Student: The target is a bacterial DUF1059 domain-containing protein: MARYYVDCRNSPSESNCTVALSADTKEELLEAAVQHAVQVHGHEDTTEFREQIKQMLKEGTPPA

The starting minibinder is: SRLVTFRYRLIDPEGRPVTLTIIGRDGEYVADGSSAKALIAVTPFLHQGLSAAELQRAFEESFRKRGFTILSAEVIEIEEPS

The predicted pose of the binder on its target:
């Protein structure tokens, strides 16, 4: 069971995401979430965007 | 509702074992993995409304293109009573 997740489904920076991501570490999760947003939702990989994603990370299991 | 689960055991391009589980319910997906590269390989397909069979094909093509080796693939679909 992963210890951290991010739920893109309720992201204020993305209104059309149906995915949540979970990973073992914050570092792996951040990288996956940033690249997902860049590749799928057209964001740019900037320091400001990465910090925004970091604020979205939560401990535990994503809600169903 | 219908629950679909994909479980993969993979070898990444550097030869390390990684795992990936994807659980879908009513068009929403959770992808849980031991590596960002494996998560990145599958997430583009999860919001496209694809069937379980279409997703499996897309995931496995993506793994192959990115240099992963697939050790095992399990796809489980369960109809949940409500």
């Amino acid at each position: 069971m992963a210890r951290y997740y991010v739920d893109c489904r309720n992201s204020p920076s993305e209104s059309n995401c149906t995915v949540a991501l979970s990973a073992d570490t914050k570092e792996e999760l951040l990288e996956a979430a940033v690249q997902h947003a860049v590749q799928v939702h057209g964001h740019e990989d900037t320091t400001e965007f990465r910090e925004q994603i970091k604020q979205m990370l939560k401990e535990g299991t994503p809600p169903a | 509702s219908r629950l679909v689960t994909f479980r993969y055991r993979l070898i990444d391009p550097e030869g390390r074992p990684v795992t990936l589980t994807i659980i879908g319910r009513d068009g929403e997906y959770v992808a849980d993995g031991s590596s960002a590269k494996a998560l990145i390989a599958v997430t583009p397909f999860l919001h496209q409304g694809l069937s379980a069979a279409e997703l499996q094909r897309a995931f496995e093509e993506s793994f192959r293109k990115r240099g992963f080796t697939i050790l095992s693939a399990e796809v489980i679909e369960i109809e949940e009573p409500s």

Tutor: All structures and binding effects here are computed predictions, not experimental measurements.

Student: What does Asp32Asn/Ser34Arg/Ala36Ser/Ile40Phe do to the binder?

Tutor: Originally, Asp32 touches target Ser22, Ser34 grazes target Asp24 and Glu28, and Ala36 and Ile40 rest against the target helix spanning Glu28 to Gln35. The mutant is predicted to bind worse, so the start remains the baseline. Its placement is too uncertain to show which mutation is responsible.

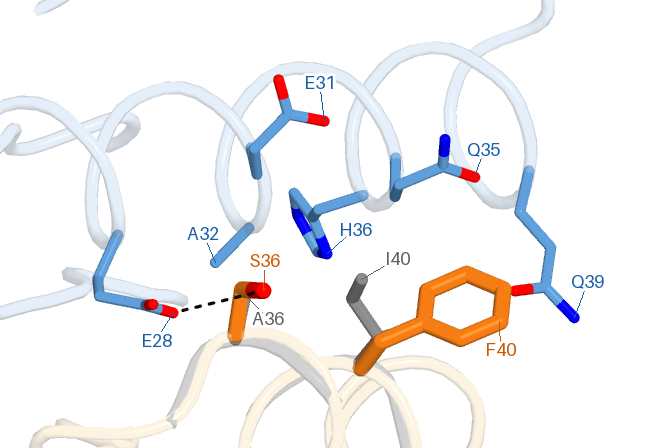
Ala36Ser/Ile40Phe near target Glu28, Ala32 and Gln35, with old side chains gray, new ones orange and target residues blue. Dashes in these pictures mark polar contacts in a single prediction; the text counts only contacts that most of the models share.

Student: And Ala36Ser alone?

Tutor: Binder Ala36 contacts target Glu28, Glu31 and Ala32, and its backbone hydrogen-bonds to that Glu28. Serine is predicted to be tolerated, with essentially unchanged affinity, and is not kept. It adds a side-chain hydrogen bond to target Glu28, apparently without net benefit here.

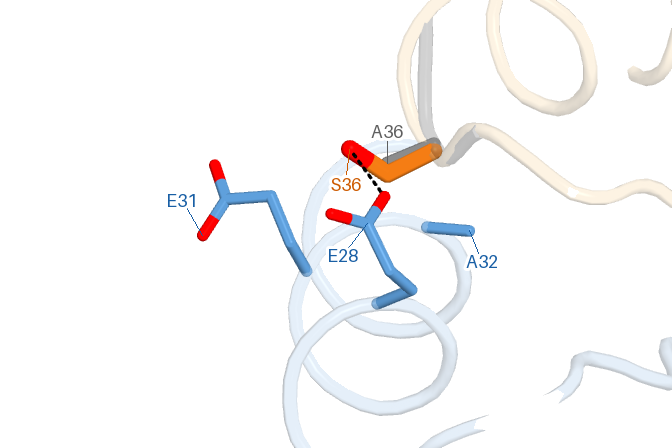
Ala36Ser beside target Glu28, Glu31 and Ala32.

Student: What about Glu28Arg/Ala31Ser/Gly33Ala/His47Gln?

Tutor: The binder's own Glu28 forms a salt bridge with target Arg9. Ala31 and Gly33 pair, backbone to backbone, with the target strand carrying Ala20 and Ser22, while His47 touches target Val40. Predicted affinity rises, making this the baseline. Arg28 now bridges to target Asp7 and bonds to the target backbone at Thr18 and Pro63, despite the positive Arg9 nearby. Gln47 reaches target Cys17, Thr18 and Val19. These contacts may contribute, but the mutations share the credit.

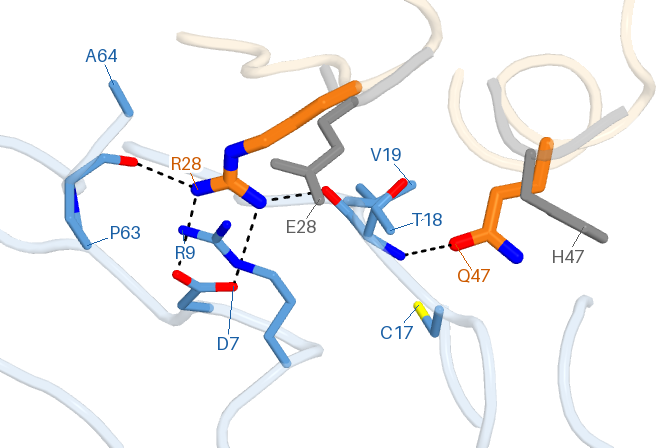
His47Gln/Glu28Arg with target Asp7, Arg9, Cys17 and Thr18.

Student: Binder Ala36 still lies against the target helix. How does Ala36Phe fare?

Tutor: It is predicted to be very damaging and is dropped. No reliable complex emerges; probably the ring cannot fit where the two helices meet.

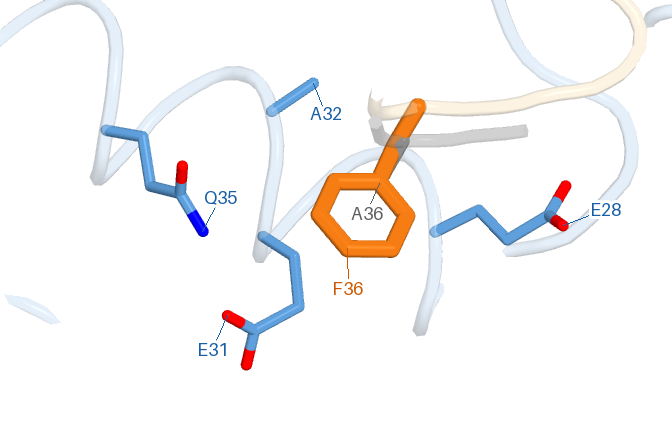
Ala36Phe near target Glu28, Glu31, Ala32 and Gln35.

Student: What if that same helix contact gets Ala36Ser in the present baseline?

Tutor: This time it is predicted to bind better, and it is carried forward. The small hydroxyl again bonds to target Glu28, and binder Asp32 no longer sits near the like-charged target Asp24. That relief may explain why the result depends on the surrounding sequence.

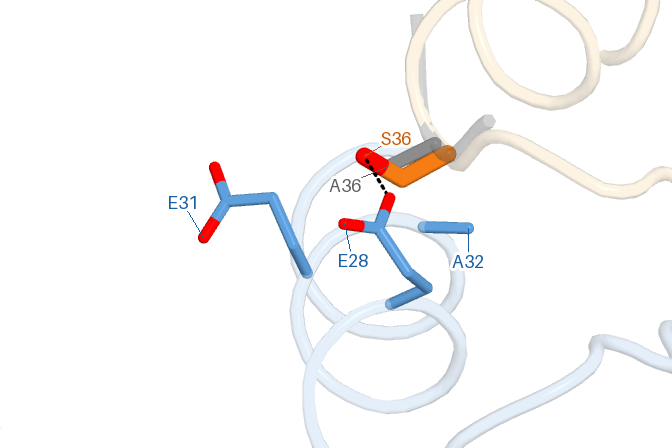
Ala36Ser with target Glu28, Glu31 and Ala32.

Student: Binder Ser31 makes backbone hydrogen bonds with target Ala20 and Ser22. What does the reversion Ser31Ala do?

Tutor: It is expected to hurt, so serine stays. Those bonds survive, but binder Arg28 loses its links to target Asp7 and Thr18. Serine may act indirectly, by influencing how the strand sits.

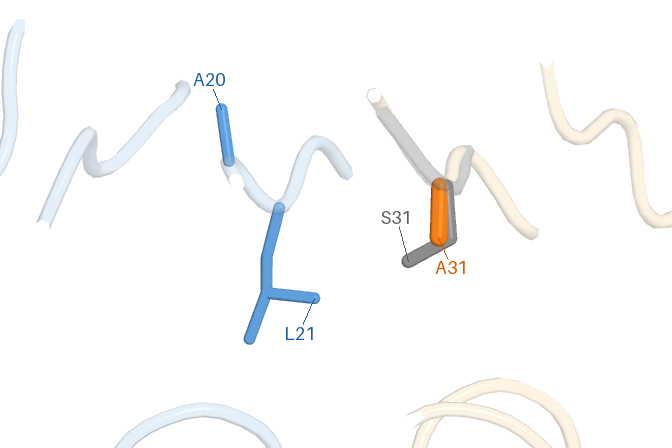
Ser31Ala beside target Ala20 and Leu21.

Student: And Val30Arg/Ser31Ala/Asp32Asn/Arg66Phe?

Tutor: Beside the paired Ser31, Val30 touches target Ala20 and Pro62, and Asp32 bridges to target Arg3 and bonds to target Ser22. Arg66 only brushes target Gln39. Predicted affinity falls, and the baseline stands. Arg30 gains a bond to the backbone of target Pro62, but the salt bridges to target Arg3 and Asp7 disappear, which plausibly outweighs it.

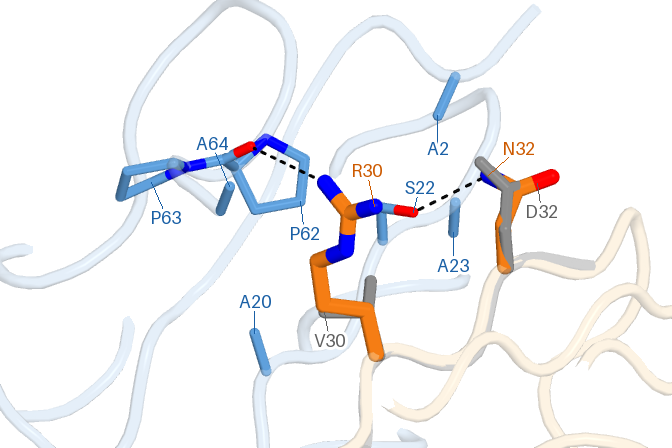
Val30Arg/Asp32Asn near target Ala20, Ser22 and Pro62.

Student: How about Arg28Lys/Val30Leu/Pro44Trp/Gln47Trp?

Tutor: Arg28 holds target Asp7, Val30 meets target Ala20 and Pro62, Pro44 skims target Gln39 and Val40, and Gln47 bonds to target Thr18. This mutant is predicted to bind far worse and is discarded. Both tryptophans find contacts, but Lys28 lacks the salt bridge, and positions 28 and 47 lose their hydrogen bonds to the target backbone. Bulk seems a poor substitute for those polar links.

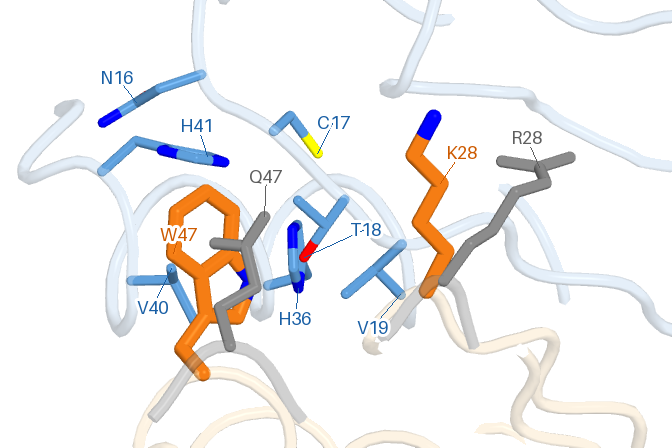
Arg28Lys/Gln47Trp near target Thr18, Val19 and Val40.

Student: What does Val30Tyr alone do at that contact with target Ala20 and Pro62?

Tutor: Predicted affinity falls, so valine remains. Tyrosine additionally touches target Ser22, but binder Asp32 loses its hydrogen bond there, and Arg28 lets go of target Pro63 and Ala64. The ring may crowd its neighbours.

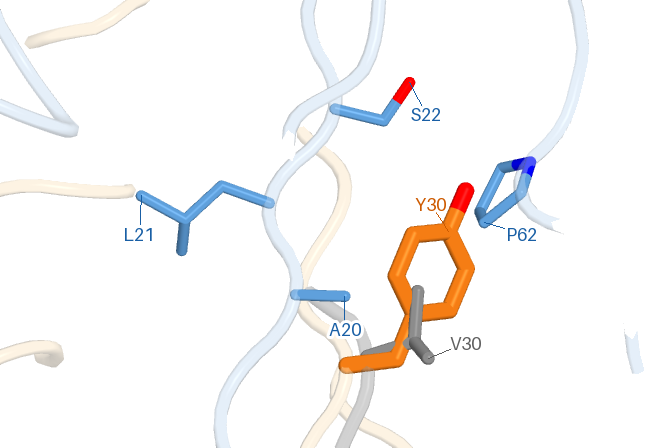
Val30Tyr with target Ala20, Ser22 and Pro62.

Student: Binder Arg28 links target Asp7, Thr18 and Pro63. What happens with Arg28Tyr?

Tutor: The mutant is predicted to bind worse and is set aside. Tyrosine hydrogen-bonds to target Arg9 and the Pro63 backbone, but it has no charge to pair with target Asp7, which is the likely cost.

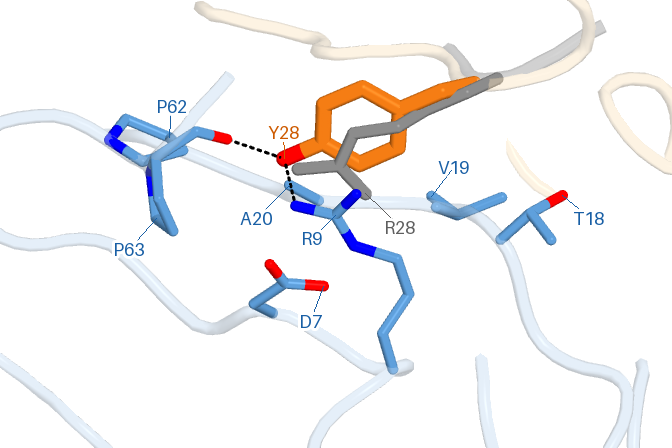
Arg28Tyr among target Asp7, Arg9, Thr18 and Pro63.

Student: Binder Ala33 pairs with the backbone of target Ser22. What about Ala33Leu?

Tutor: That is expected to hurt badly, so alanine stays. The binder can no longer be placed reliably, perhaps because leucine is too large to let the strands meet.

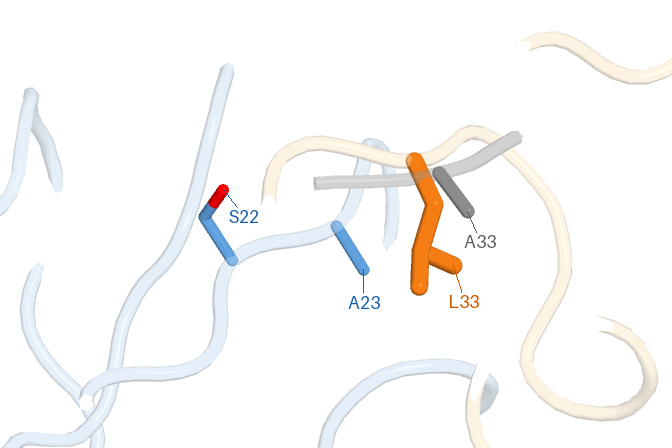
Ala33Leu beside target Ser22 and Ala23.

Student: And Asp32Thr, where the aspartate engages target Arg3 and Ser22?

Tutor: Predicted affinity falls sharply, and aspartate is retained. There is no dependable structure to inspect, but losing the charge that complements target Arg3 is a plausible cause.

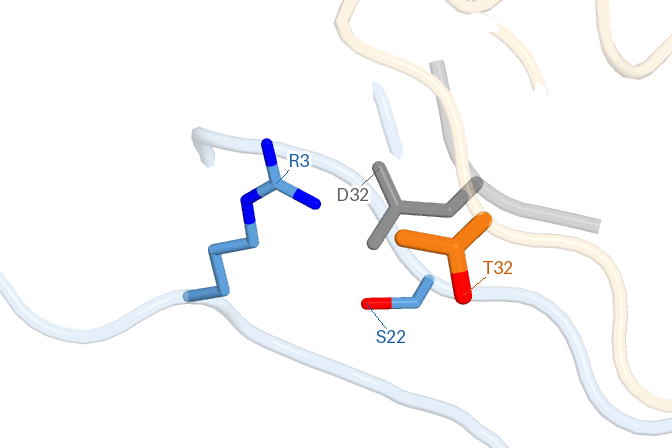
Asp32Thr with target Arg3 and Ser22.

Student: Back at the backbone pairing with target Ser22, how does the polar Ala33Asn do?

Tutor: It is predicted to be severely damaging and is not adopted. As with leucine, the binding arrangement is unresolved, suggesting that size matters more than polarity here.

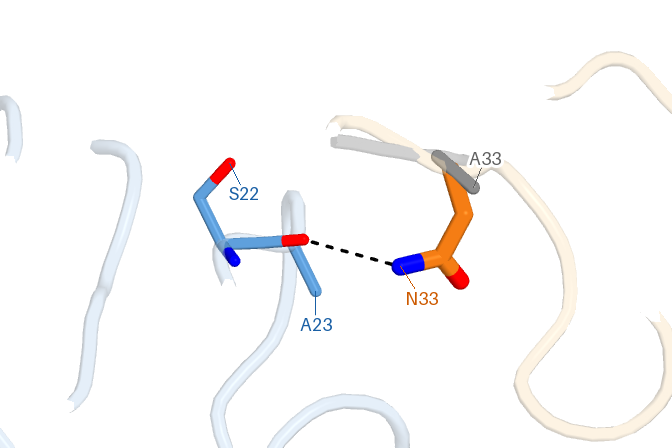
Ala33Asn beside target Ser22 and Ala23.

Student: What about Tyr29Asn/Val30Glu/Leu39Val/Gln47Arg?

Tutor: Tyr29 pairs with target Ala20, Val30 touches target Ala20 and Pro62, Leu39 rests on target Ala32, and Gln47 meets target Cys17 through Val19. The mutant is predicted to bind much worse, leaving the baseline unchanged. Lost hydrophobic surface might matter, but without a credible complex the cause stays open.

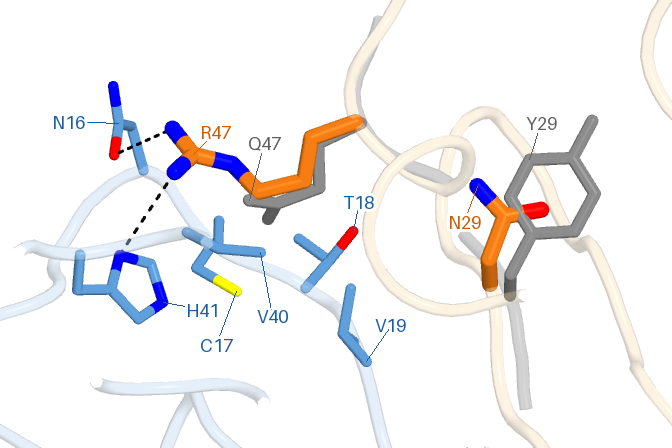
Gln47Arg/Tyr29Asn near target Cys17, Thr18, Val19 and Val40.

Student: And Arg28Thr, at the salt bridge to target Asp7?

Tutor: Predicted affinity falls steeply, so arginine stays. The new contacts are uncertain, but threonine lacks both charge and reach, which may explain why it fares worse than tyrosine.

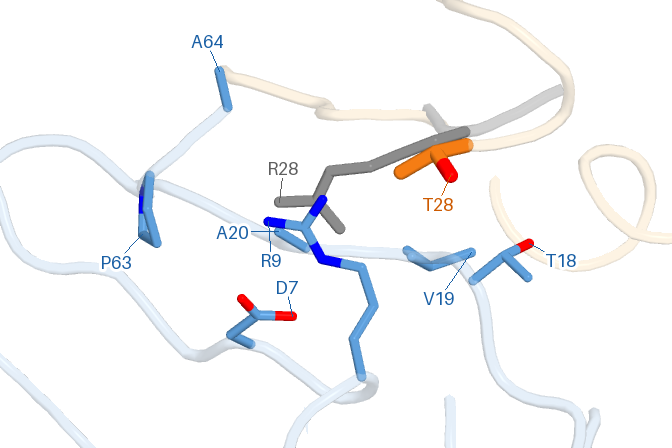
Arg28Thr near target Asp7, Arg9, Thr18 and Pro63.

Student: Binder Gly24 has no consistent contact with the target. What does Gly24Ile do?

Tutor: It is predicted to bind far better and becomes the baseline. Isoleucine also stays clear of the target, so direct contact cannot explain this. Elsewhere, binder Gly27 and Tyr29 gain backbone hydrogen bonds to target Thr18, and Tyr29 settles against target Val19, while some other packing is lost. Replacing a flexible glycine with a strand-favoring residue may steady the binder's sheet.

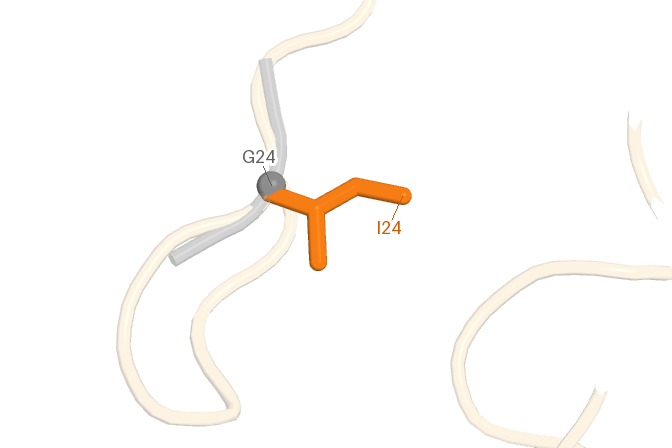
Gly24Ile, with no target residue close enough to be drawn.

Student: How does Gly27Arg/Ser35Pro/Ile40Phe/Arg66Asp compare?

Tutor: Gly27 bonds to target Thr18, Ser35 grazes target Glu28, Ile40 sits against target Ala32 and Gln35, and Arg66 has no stable target partner. The combination is expected to hurt greatly and is dropped. Arg27 keeps the backbone bond and some new contacts form, but Phe40 shifts toward target Glu31, and Ser36 loses its side-chain bond and much of its packing. The binder helix may be displaced.

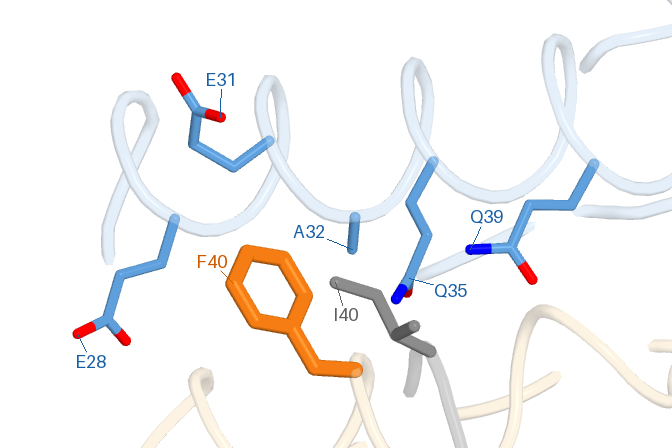
Ile40Phe near target Glu31, Ala32 and Gln35.

Student: And Arg28Thr/Tyr29Phe/Ser31Ala/Ser36Ala?

Tutor: Arg28 bridges to target Asp7, Tyr29 and Ser31 pair with the target strand, and the Ser36 hydroxyl bonds to target Glu28. This mutant is predicted to bind far worse and is not kept. Strand pairing persists, and Phe29 still touches target Val19, but Thr28 contacts only target Arg9, and the hydroxyl bond is gone. Backbone pairing alone appears insufficient.

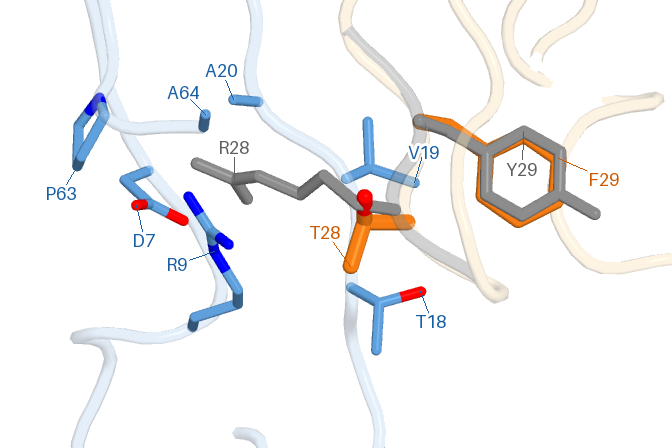
Arg28Thr/Tyr29Phe with target Asp7, Arg9, Thr18 and Val19.

Student: Which design is best overall?

Tutor: The one carrying Gly24Ile/Glu28Arg/Ala31Ser/Gly33Ala/Ala36Ser/His47Gln. It is predicted to bind far better than the start, with a confidently modelled interface: SRLVTFRYRLIDPEGRPVTLTIIIRDGRYVSDASSSKALIAVTPFLQQGLSAAELQRAFEESFRKRGFTILSAEVIEIEEPS

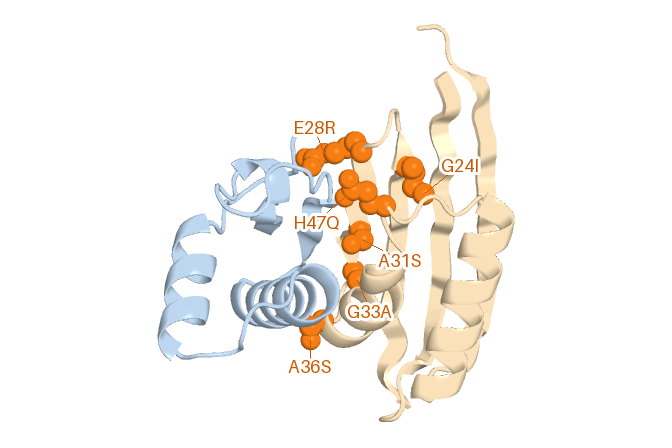
The final complex, with the target pale blue, the binder pale orange and side chains that differ from the start as orange spheres.

Student: So what does this target want from a binder?

Tutor: The predictions favor a binder strand whose residues 29, 31 and 33 pair with the target backbone from Thr18 to Ser22, flanked by complementary charges: Arg28 for target Asp7 and Asp32 for target Arg3. They prefer valine at binder position 30, serine at 31, a small residue at 33 and, away from the interface, isoleucine over glycine at 24.

On the binder helix, they favor a small Ser36 that bonds to target Glu28. Leu39 and Ile40 cover target Ala32, Thr43 bonds to target His36, and in the following loop Leu46 touches target Val19 while Gln47 bonds to the target backbone, though none of these five is tested alone. The predictions argue against enlarging binder positions 33 and 36 much, placing a ring at 30, or giving up either salt bridge for extra packing.